Biochemist: The surface this binder covers on single-stranded DNA-binding protein takes in a short helix, the neighbouring strands and part of the C-terminal tail.

The target sequence is: MNNVSLTGRLTREPELRYGGQDNSTAITRFTLAVDDGKDTDFINIKCFGRTAEWAQKWLSKGSRAEVTGKIKTGSYESQRTGSKVYYTEVVANSVGFGESKAEAEARGQQLPESDGFMNIPEGADEELPFN

The starting design, an 82-residue minibinder, is: SDEERYAETKMMYEQTLNVYNQARRMYRFFRRRLRMYKRELKKNPGSPKLRRRIRRIRRILRFTEEDLEDMGPELVRLAPLL

A model of the two together, with the target as the first chain:
Amino acid sequence: MNNVSLTGRLTREPELRYGGQDNSTAITRFTLAVDDGKDTDFINIKCFGRTAEWAQKWLSKGSRAEVTGKIKTGSYESQRTGSKVYYTEVVANSVGFGESKAEAEARGQQLPESDGFMNIPEGADEELPFN
Amino acid sequence: SDEERYAETKMMYEQTLNVYNQARRMYRFFRRRLRMYKRELKKNPGSPKLRRRIRRIRRILRFTEEDLEDMGPELVRLAPLL
Repeated sequence: MNNVSLTGRLTREPELRYGGQDNSTAITRFTLAVDDGKDTDFINIKCFGRTAEWAQKWLSKGSRAEVTGKIKTGSYESQRTGSKVYYTEVVANSVGFGESKAEAEARGQQLPESDGFMNIPEGADEELPFN
Repeated sequence: SDEERYAETKMMYEQTLNVYNQARRMYRFFRRRLRMYKRELKKNPGSPKLRRRIRRIRRILRFTEEDLEDMGPELVRLAPLL
């Protein structure tokens, strides 16, 4: 099983590019700052396709995001130095708005809206990438 | 191969469905917020703050509707291939 769930804030604007064989596949990258109460971990996220387009459209620097995916490792040869560069990243299966601790606690004290409604945080309209 | 094409189609369908369902949840959430703020605006019709919030939510809803309109037909097209 290779599965990870993360909630954190984007450290900068998500970076979208198109790649693949015909430059038709959206690829979005961003870094999540994930707190564990003691330290902050900086986790690189890569998204493909519609997930990538969603992330670039709806997330920005400072956005709280929830990511599920799998850990991927690899390496490439640096054109500048000729040395191998090793990396670890999370390839996202899903990306969504992250809920603050206070918002999660408030939701837990009230019954959620019917229909399995995903909890979009209060003030989410303030954090979106458009005005 | 046929196996590779099926796997690619299944992955595309599942990813699109996930993002589509997220857009549906966003749409329902912001529709409820819009109704709430419209009720509040009736109580305070001159509030610039409420008017700005309503404008923002209407913009969010338009973007979300566009996403649903884009993805819905794609899901209908892909489902029979699985």

How does it sit there?

Structural biologist: Its first and second helices lie against the target helix carrying R50, W54, K57 and W58, and reach the tail from about F117 to F130. All the structures, and every gain, loss or tie, are computed rather than measured. Each mutant is built from the best binder so far, the reference, and compared with it.

Biochemist: In the binder's first helix, T16 rests against target R50 and F29 against target I120. What would you expect T16S/F29M to do to binding?

Structural biologist: Probably weaken it greatly. The mutant has no reliably predicted position on the target. Losing a methyl group and a rigid ring may loosen both contacts, but I can't separate their effects.

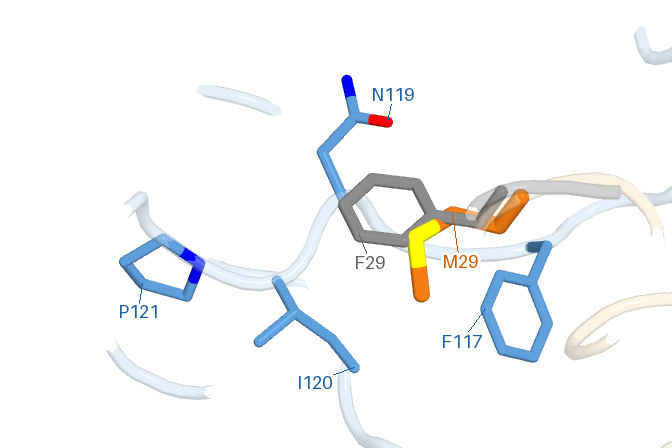
F29M is shown near target F117, I120 and P121, with the old side chain gray, the new one orange and target residues blue. These views use one predicted model apiece and draw its polar contacts as dashes; the text goes by what most predictions agree on, which may be fewer bonds.

Biochemist: In the second helix, F63 lies against target K57, W58 and F130, and D67 forms a salt bridge with K57. Should F63L/D67Q be considered a gain-of-binding variant?

Structural biologist: No, it is predicted to lose heavily, and its placement is uncertain. Leucine offers the aromatic neighbours less surface and glutamine has no charge to pair with lysine, so either could be responsible.

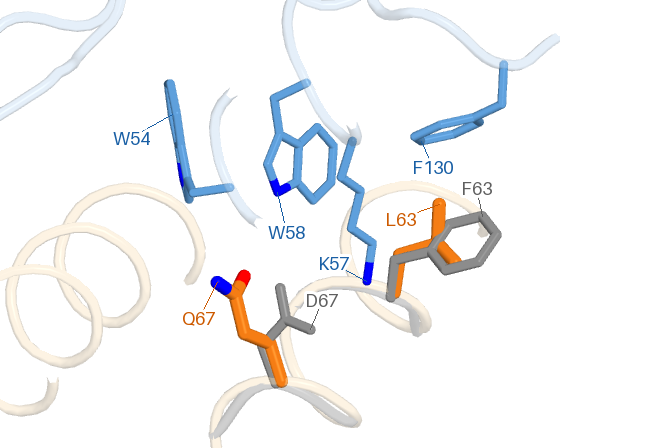
F63L/D67Q is overlaid on the reference pose with target W54, K57, W58 and F130.

Biochemist: At those same contacts, would ordering F63V/D67K give me a better binder?

Structural biologist: No, a far worse one by prediction, with no dependable pose. Valine is smaller still, and the new lysine would face the like charge of target K57. Both are plausible liabilities.

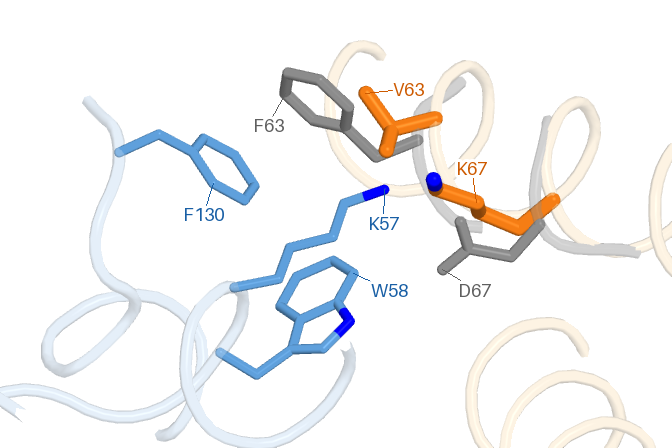
F63V/D67K is overlaid on the reference pose with target K57, W58 and F130.

Biochemist: Binder M26 nestles among target W54, W58, F97 and I120. What do you expect from M26F?

Structural biologist: Probably much weaker binding, and the complex can't be modelled with confidence. An aromatic pocket doesn't necessarily welcome another ring. I infer that flexible methionine fits a space that bulky, rigid phenylalanine cannot.

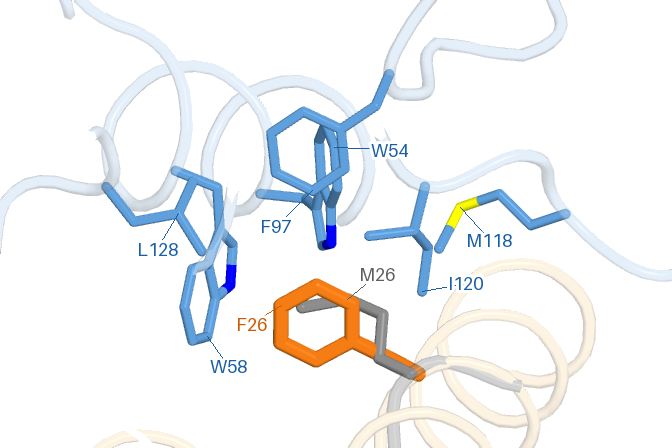
M26F is shown among target W54, W58, F97 and I120.

Biochemist: R56, in the second helix, only grazes target E126. Does R56S count as a gain?

Structural biologist: No, the predicted loss is large, with no convincing placement. So faint a contact doesn't explain that. Longer-range attraction to the acidic tail might contribute, or serine may support the helix less well.

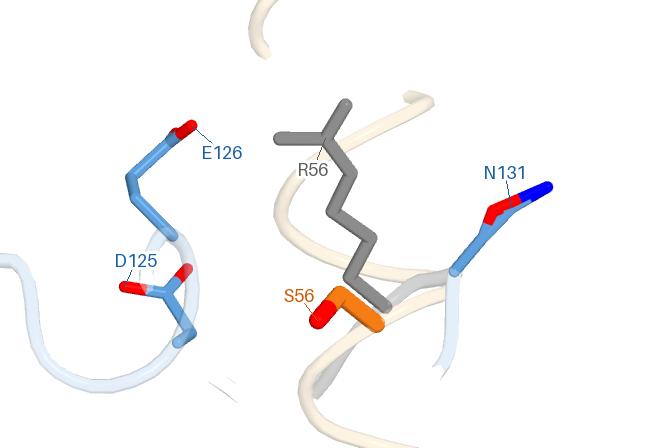
R56S is overlaid on the reference pose with target D125, E126 and N131.

Biochemist: Back in the first helix, R25 leans on target F117 and M118. Would R25E be a better binder to order?

Structural biologist: No, it is expected to be worse. The binder shifts, the glutamate finds no lasting partner, and binder I60 loses contact with target D125. A shorter, negative side chain presumably can't replace arginine against this hydrophobic stretch of an acidic tail.

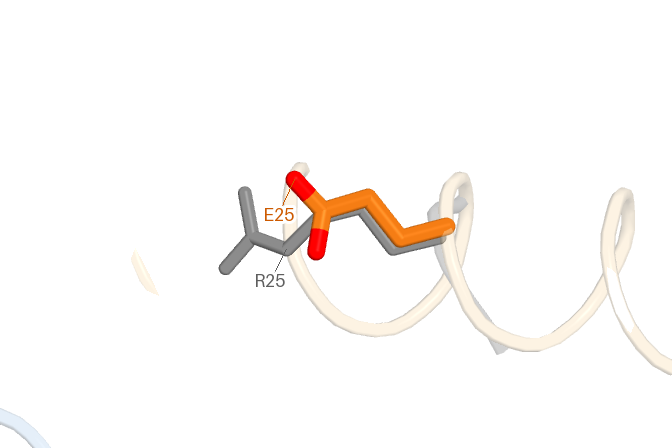
R25E is shown with no target residue close enough to be drawn.

Biochemist: Binder F29 touches target I120, and binder E74 just brushes target R50. What should F29Y/E74Q do to binding?

Structural biologist: Probably nothing much, so the reference stays. Tyrosine keeps the I120 contact and glutamine hydrogen-bonds to R50. The ring seems to tolerate a hydroxyl, and the extra hydrogen bond comes with no clear net benefit.

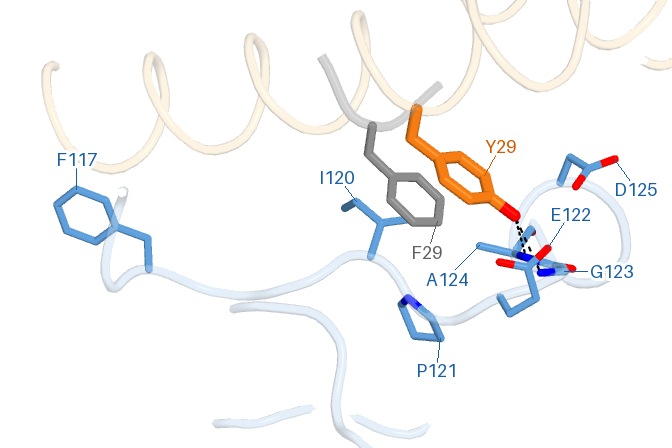
F29Y is shown near target F117, I120, P121 and E122.

Biochemist: R25K/R32S changes the arginine on target F117 and M118, plus one with no steady target contact. Is that a gain-of-binding variant?

Structural biologist: No, it loses binding in the prediction. The binder adopts a different pose in which neither new residue holds on to the target. Positive charge at 25 may not suffice without arginine's flat guanidinium group, although R32S could contribute.

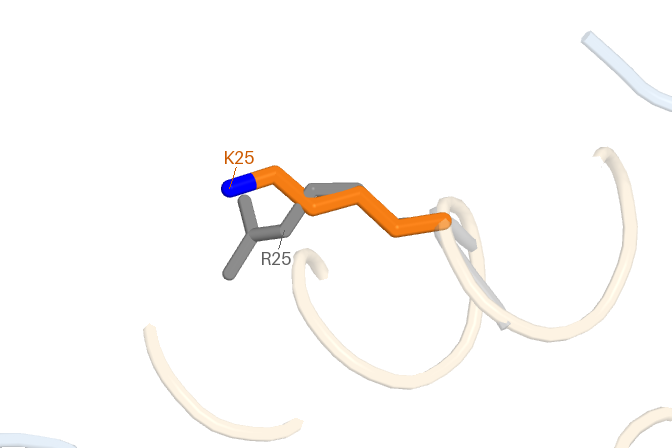
R25K is shown with no target residue within drawing range.

Biochemist: R25Y/F29M alters both the F117 and M118 contact and the I120 contact on the target's tail. Would ordering it get me a better binder?

Structural biologist: No, a worse one is predicted. Tyrosine keeps F117 but not M118, methionine only skims M118 and I120, and binder R33 loses its salt bridge to target E122. The hold on the tail appears looser, through either mutation or both.

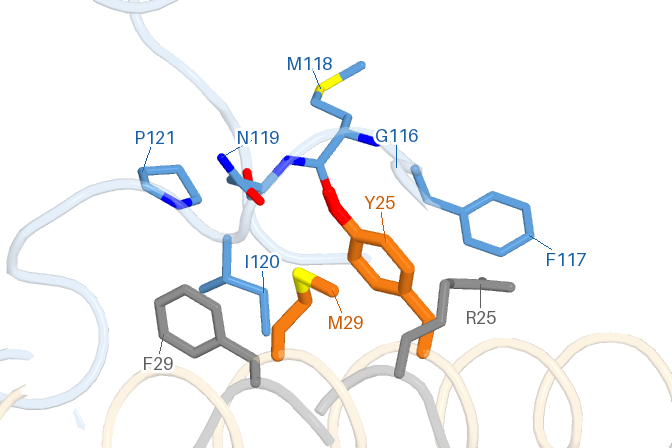
R25Y/F29M is shown alongside target F117, M118, N119 and I120.

Biochemist: Q15, in the first helix, hydrogen-bonds to target T51 and the backbone of F48 and R50, and touches G49. Binder R32 has no regular partner. What would you expect of Q15S/R32A?

Structural biologist: Probably a severe weakening, with no trustworthy pose. Serine may be too short to make those bonds, though I can't exclude an effect of R32A.

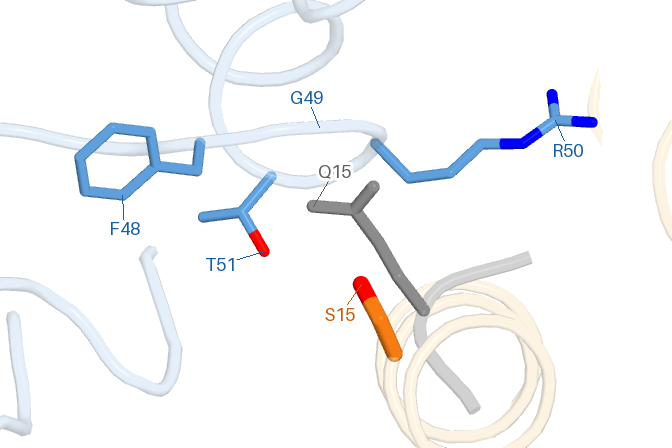
Q15S is shown beside target F48, G49, R50 and T51.

Biochemist: R32K/F63L pairs that uncontacted position with the ring against target K57, W58 and F130. Should I consider it a gain?

Structural biologist: No, predicted binding falls sharply and the placement is unreliable. Every mutant lacking F63 fares this way, which suggests that the ring matters, though it is never changed alone.

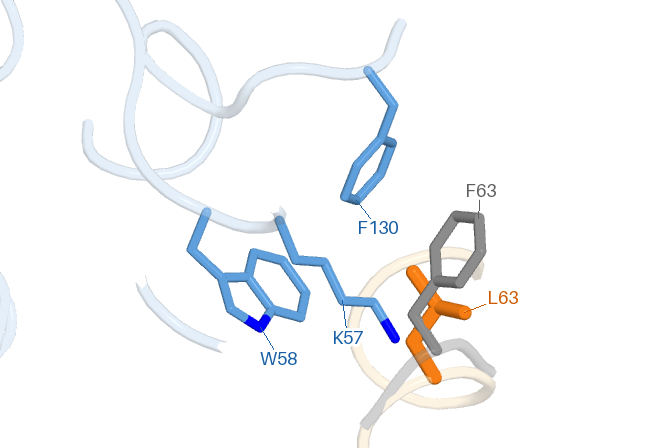
F63L is overlaid on the reference pose with target K57, W58 and F130.

Biochemist: Returning to binder Q15 and its bonds to target F48, R50 and T51, would Q15N be a better binder to order?

Structural biologist: No, a much worse one, according to a prediction that can't settle on a pose. Asparagine keeps the amide but is one carbon shorter, so it may fail to reproduce glutamine's bonding geometry.

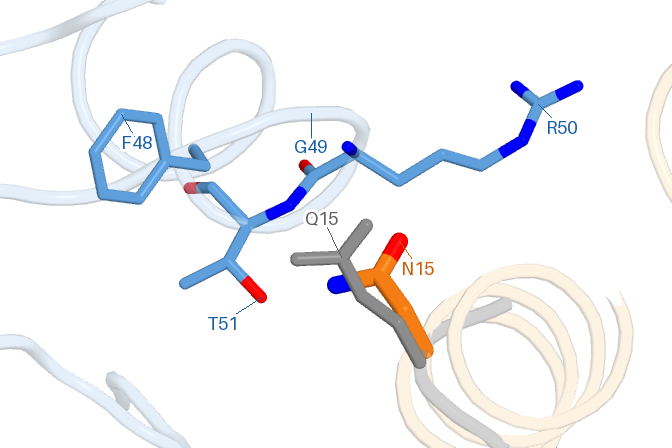
Q15N is overlaid on the reference pose with target F48, G49, R50 and T51.

Biochemist: And what would you expect Q15D to do, replacing those same glutamine contacts?

Structural biologist: Probably strengthen binding greatly, and it becomes the reference. Aspartate hydrogen-bonds to the backbone of target R50 and T51 and to the T51 side chain, and rests against R50. Binder V19 now touches T51 too. This is the start of a target helix, where exposed backbone NH groups favor a negative cap. Since asparagine is nearly the same size, the charged carboxylate likely makes the difference.

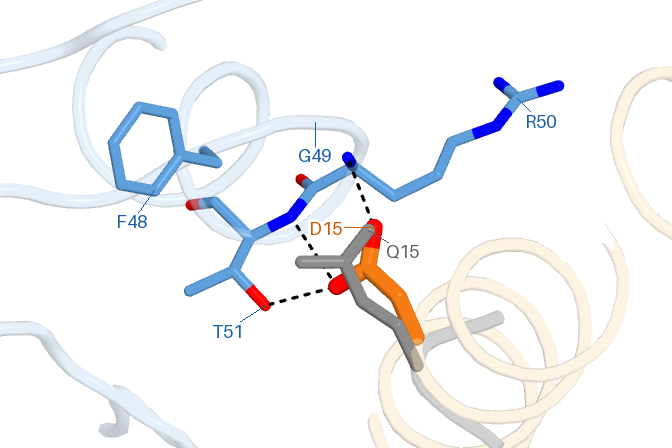
Q15D is shown beside target F48, G49, R50 and T51.

Biochemist: In this reference, binder E74 forms a salt bridge with target R50. Is adding E74S a gain?

Structural biologist: No, predicted binding is about neutral, so it isn't kept. Serine hydrogen-bonds to R50 instead. A polar contact may be enough here, perhaps because other binder acids lie near that arginine.

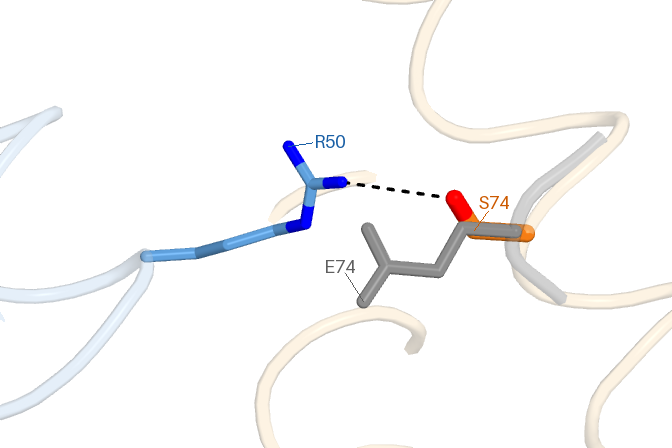
E74S is shown with target R50.

Biochemist: Q22, in the first helix, touches target W54 and M118 and hydrogen-bonds to the V95 backbone. Would ordering Q22Y improve on what I have?

Structural biologist: No, the prediction is far worse and offers no credible pose. The larger ring might be hard to accommodate, but no contacts are available to show why.

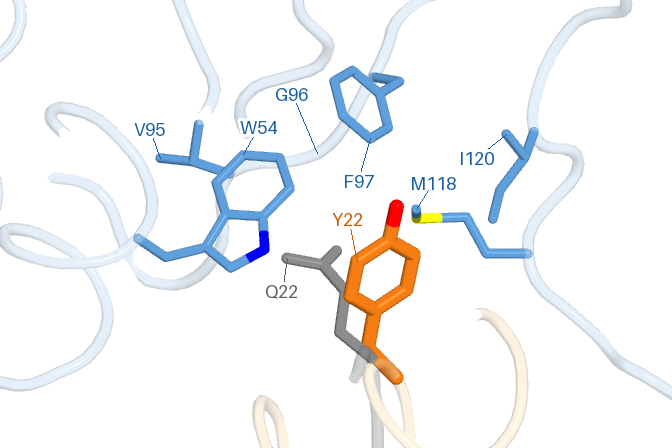
Q22Y is overlaid on the reference pose with target W54, V95, F97 and M118.

Biochemist: Q22Y/E74D replaces that glutamine together with the glutamate paired with target R50. What do you expect for binding?

Structural biologist: Probably stronger binding, and both mutations enter the reference. Tyrosine contacts target W54, G96, F97, M118 and I120 and hydrogen-bonds to the F97 backbone, while aspartate keeps the R50 salt bridge. Binder F29 gains target P121 and E122, and binder R33 bonds to the E122 backbone, although binder M26 loses I120.

The ring plausibly links the target's helix, strand and tail, so it can fit after all. Yet Q22Y alone is predicted to be far worse, and E74D is never tried alone. The gain belongs to the pair, and the contacts don't explain why it depends on the shorter acid.

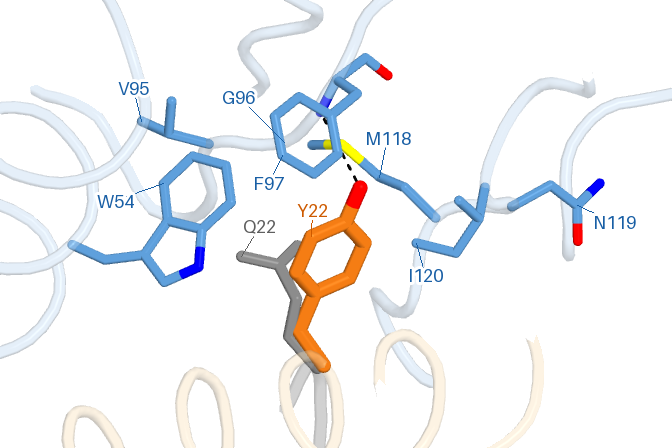
Q22Y is shown among target W54, G96, F97, M118 and I120.

Biochemist: I54, in the binder's second helix, has no steady target contact. Should I54V be considered a gain-of-binding variant?

Structural biologist: No, it is predicted to be about neutral and isn't kept. Valine also stays clear of the target, which probably explains the tolerance. Binder R33 loses its bond to the target E122 backbone at no evident cost.

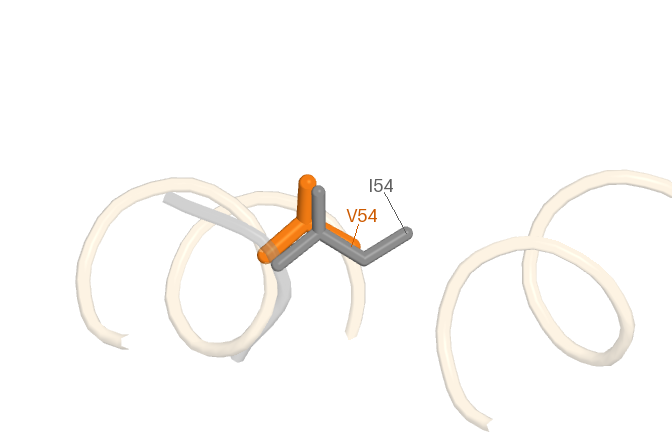
I54V is shown with no target residue near enough to be drawn.

Biochemist: Which design comes out best overall?

Structural biologist: Q15D/Q22Y/E74D, predicted to bind far better than the start, with a confidently modelled interface.

Its sequence is: SDEERYAETKMMYEDTLNVYNYARRMYRFFRRRLRMYKRELKKNPGSPKLRRRIRRIRRILRFTEEDLEDMGPDLVRLAPLL

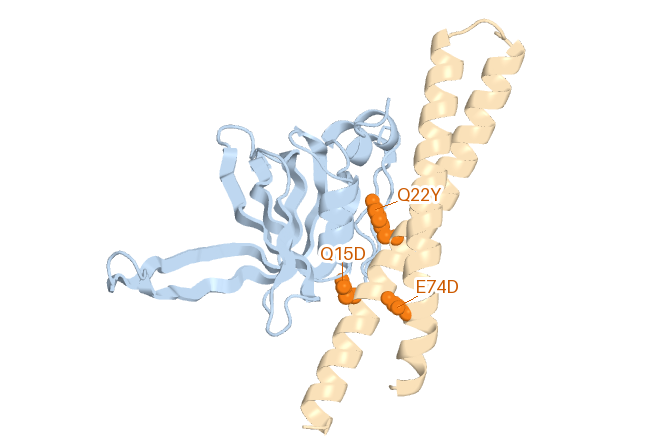
The final complex is shown with the target pale blue, the binder pale orange and the side chains that differ from the start as orange spheres.

Biochemist: So what does this target want from a binder?

Structural biologist: The predictions favor aspartate at binder position 15, capping the target helix at R50 and T51, with acids at 70 and 74 around R50 and at 67 beside K57. In the hydrophobic centre, they favor flexible methionine at 26 against target W54, W58 and F97, and tyrosine at 22 when accompanied by D74. Binder I60 and F63 cover target W58 and F130, and the ring at 63 looks worth keeping. Along the target's tail, they favor arginine at 25, an aromatic ring at 29, and the retained arginines at 33 and 56.

They argue against asparagine at 15, phenylalanine at 26, glutamate at 25, serine at 56 and Q22Y on its own. Less certainly, because the mutations come in pairs, avoid serine at 15, lysine or tyrosine at 25, methionine at 29, smaller aliphatic side chains at 63 and removing the acid at 67.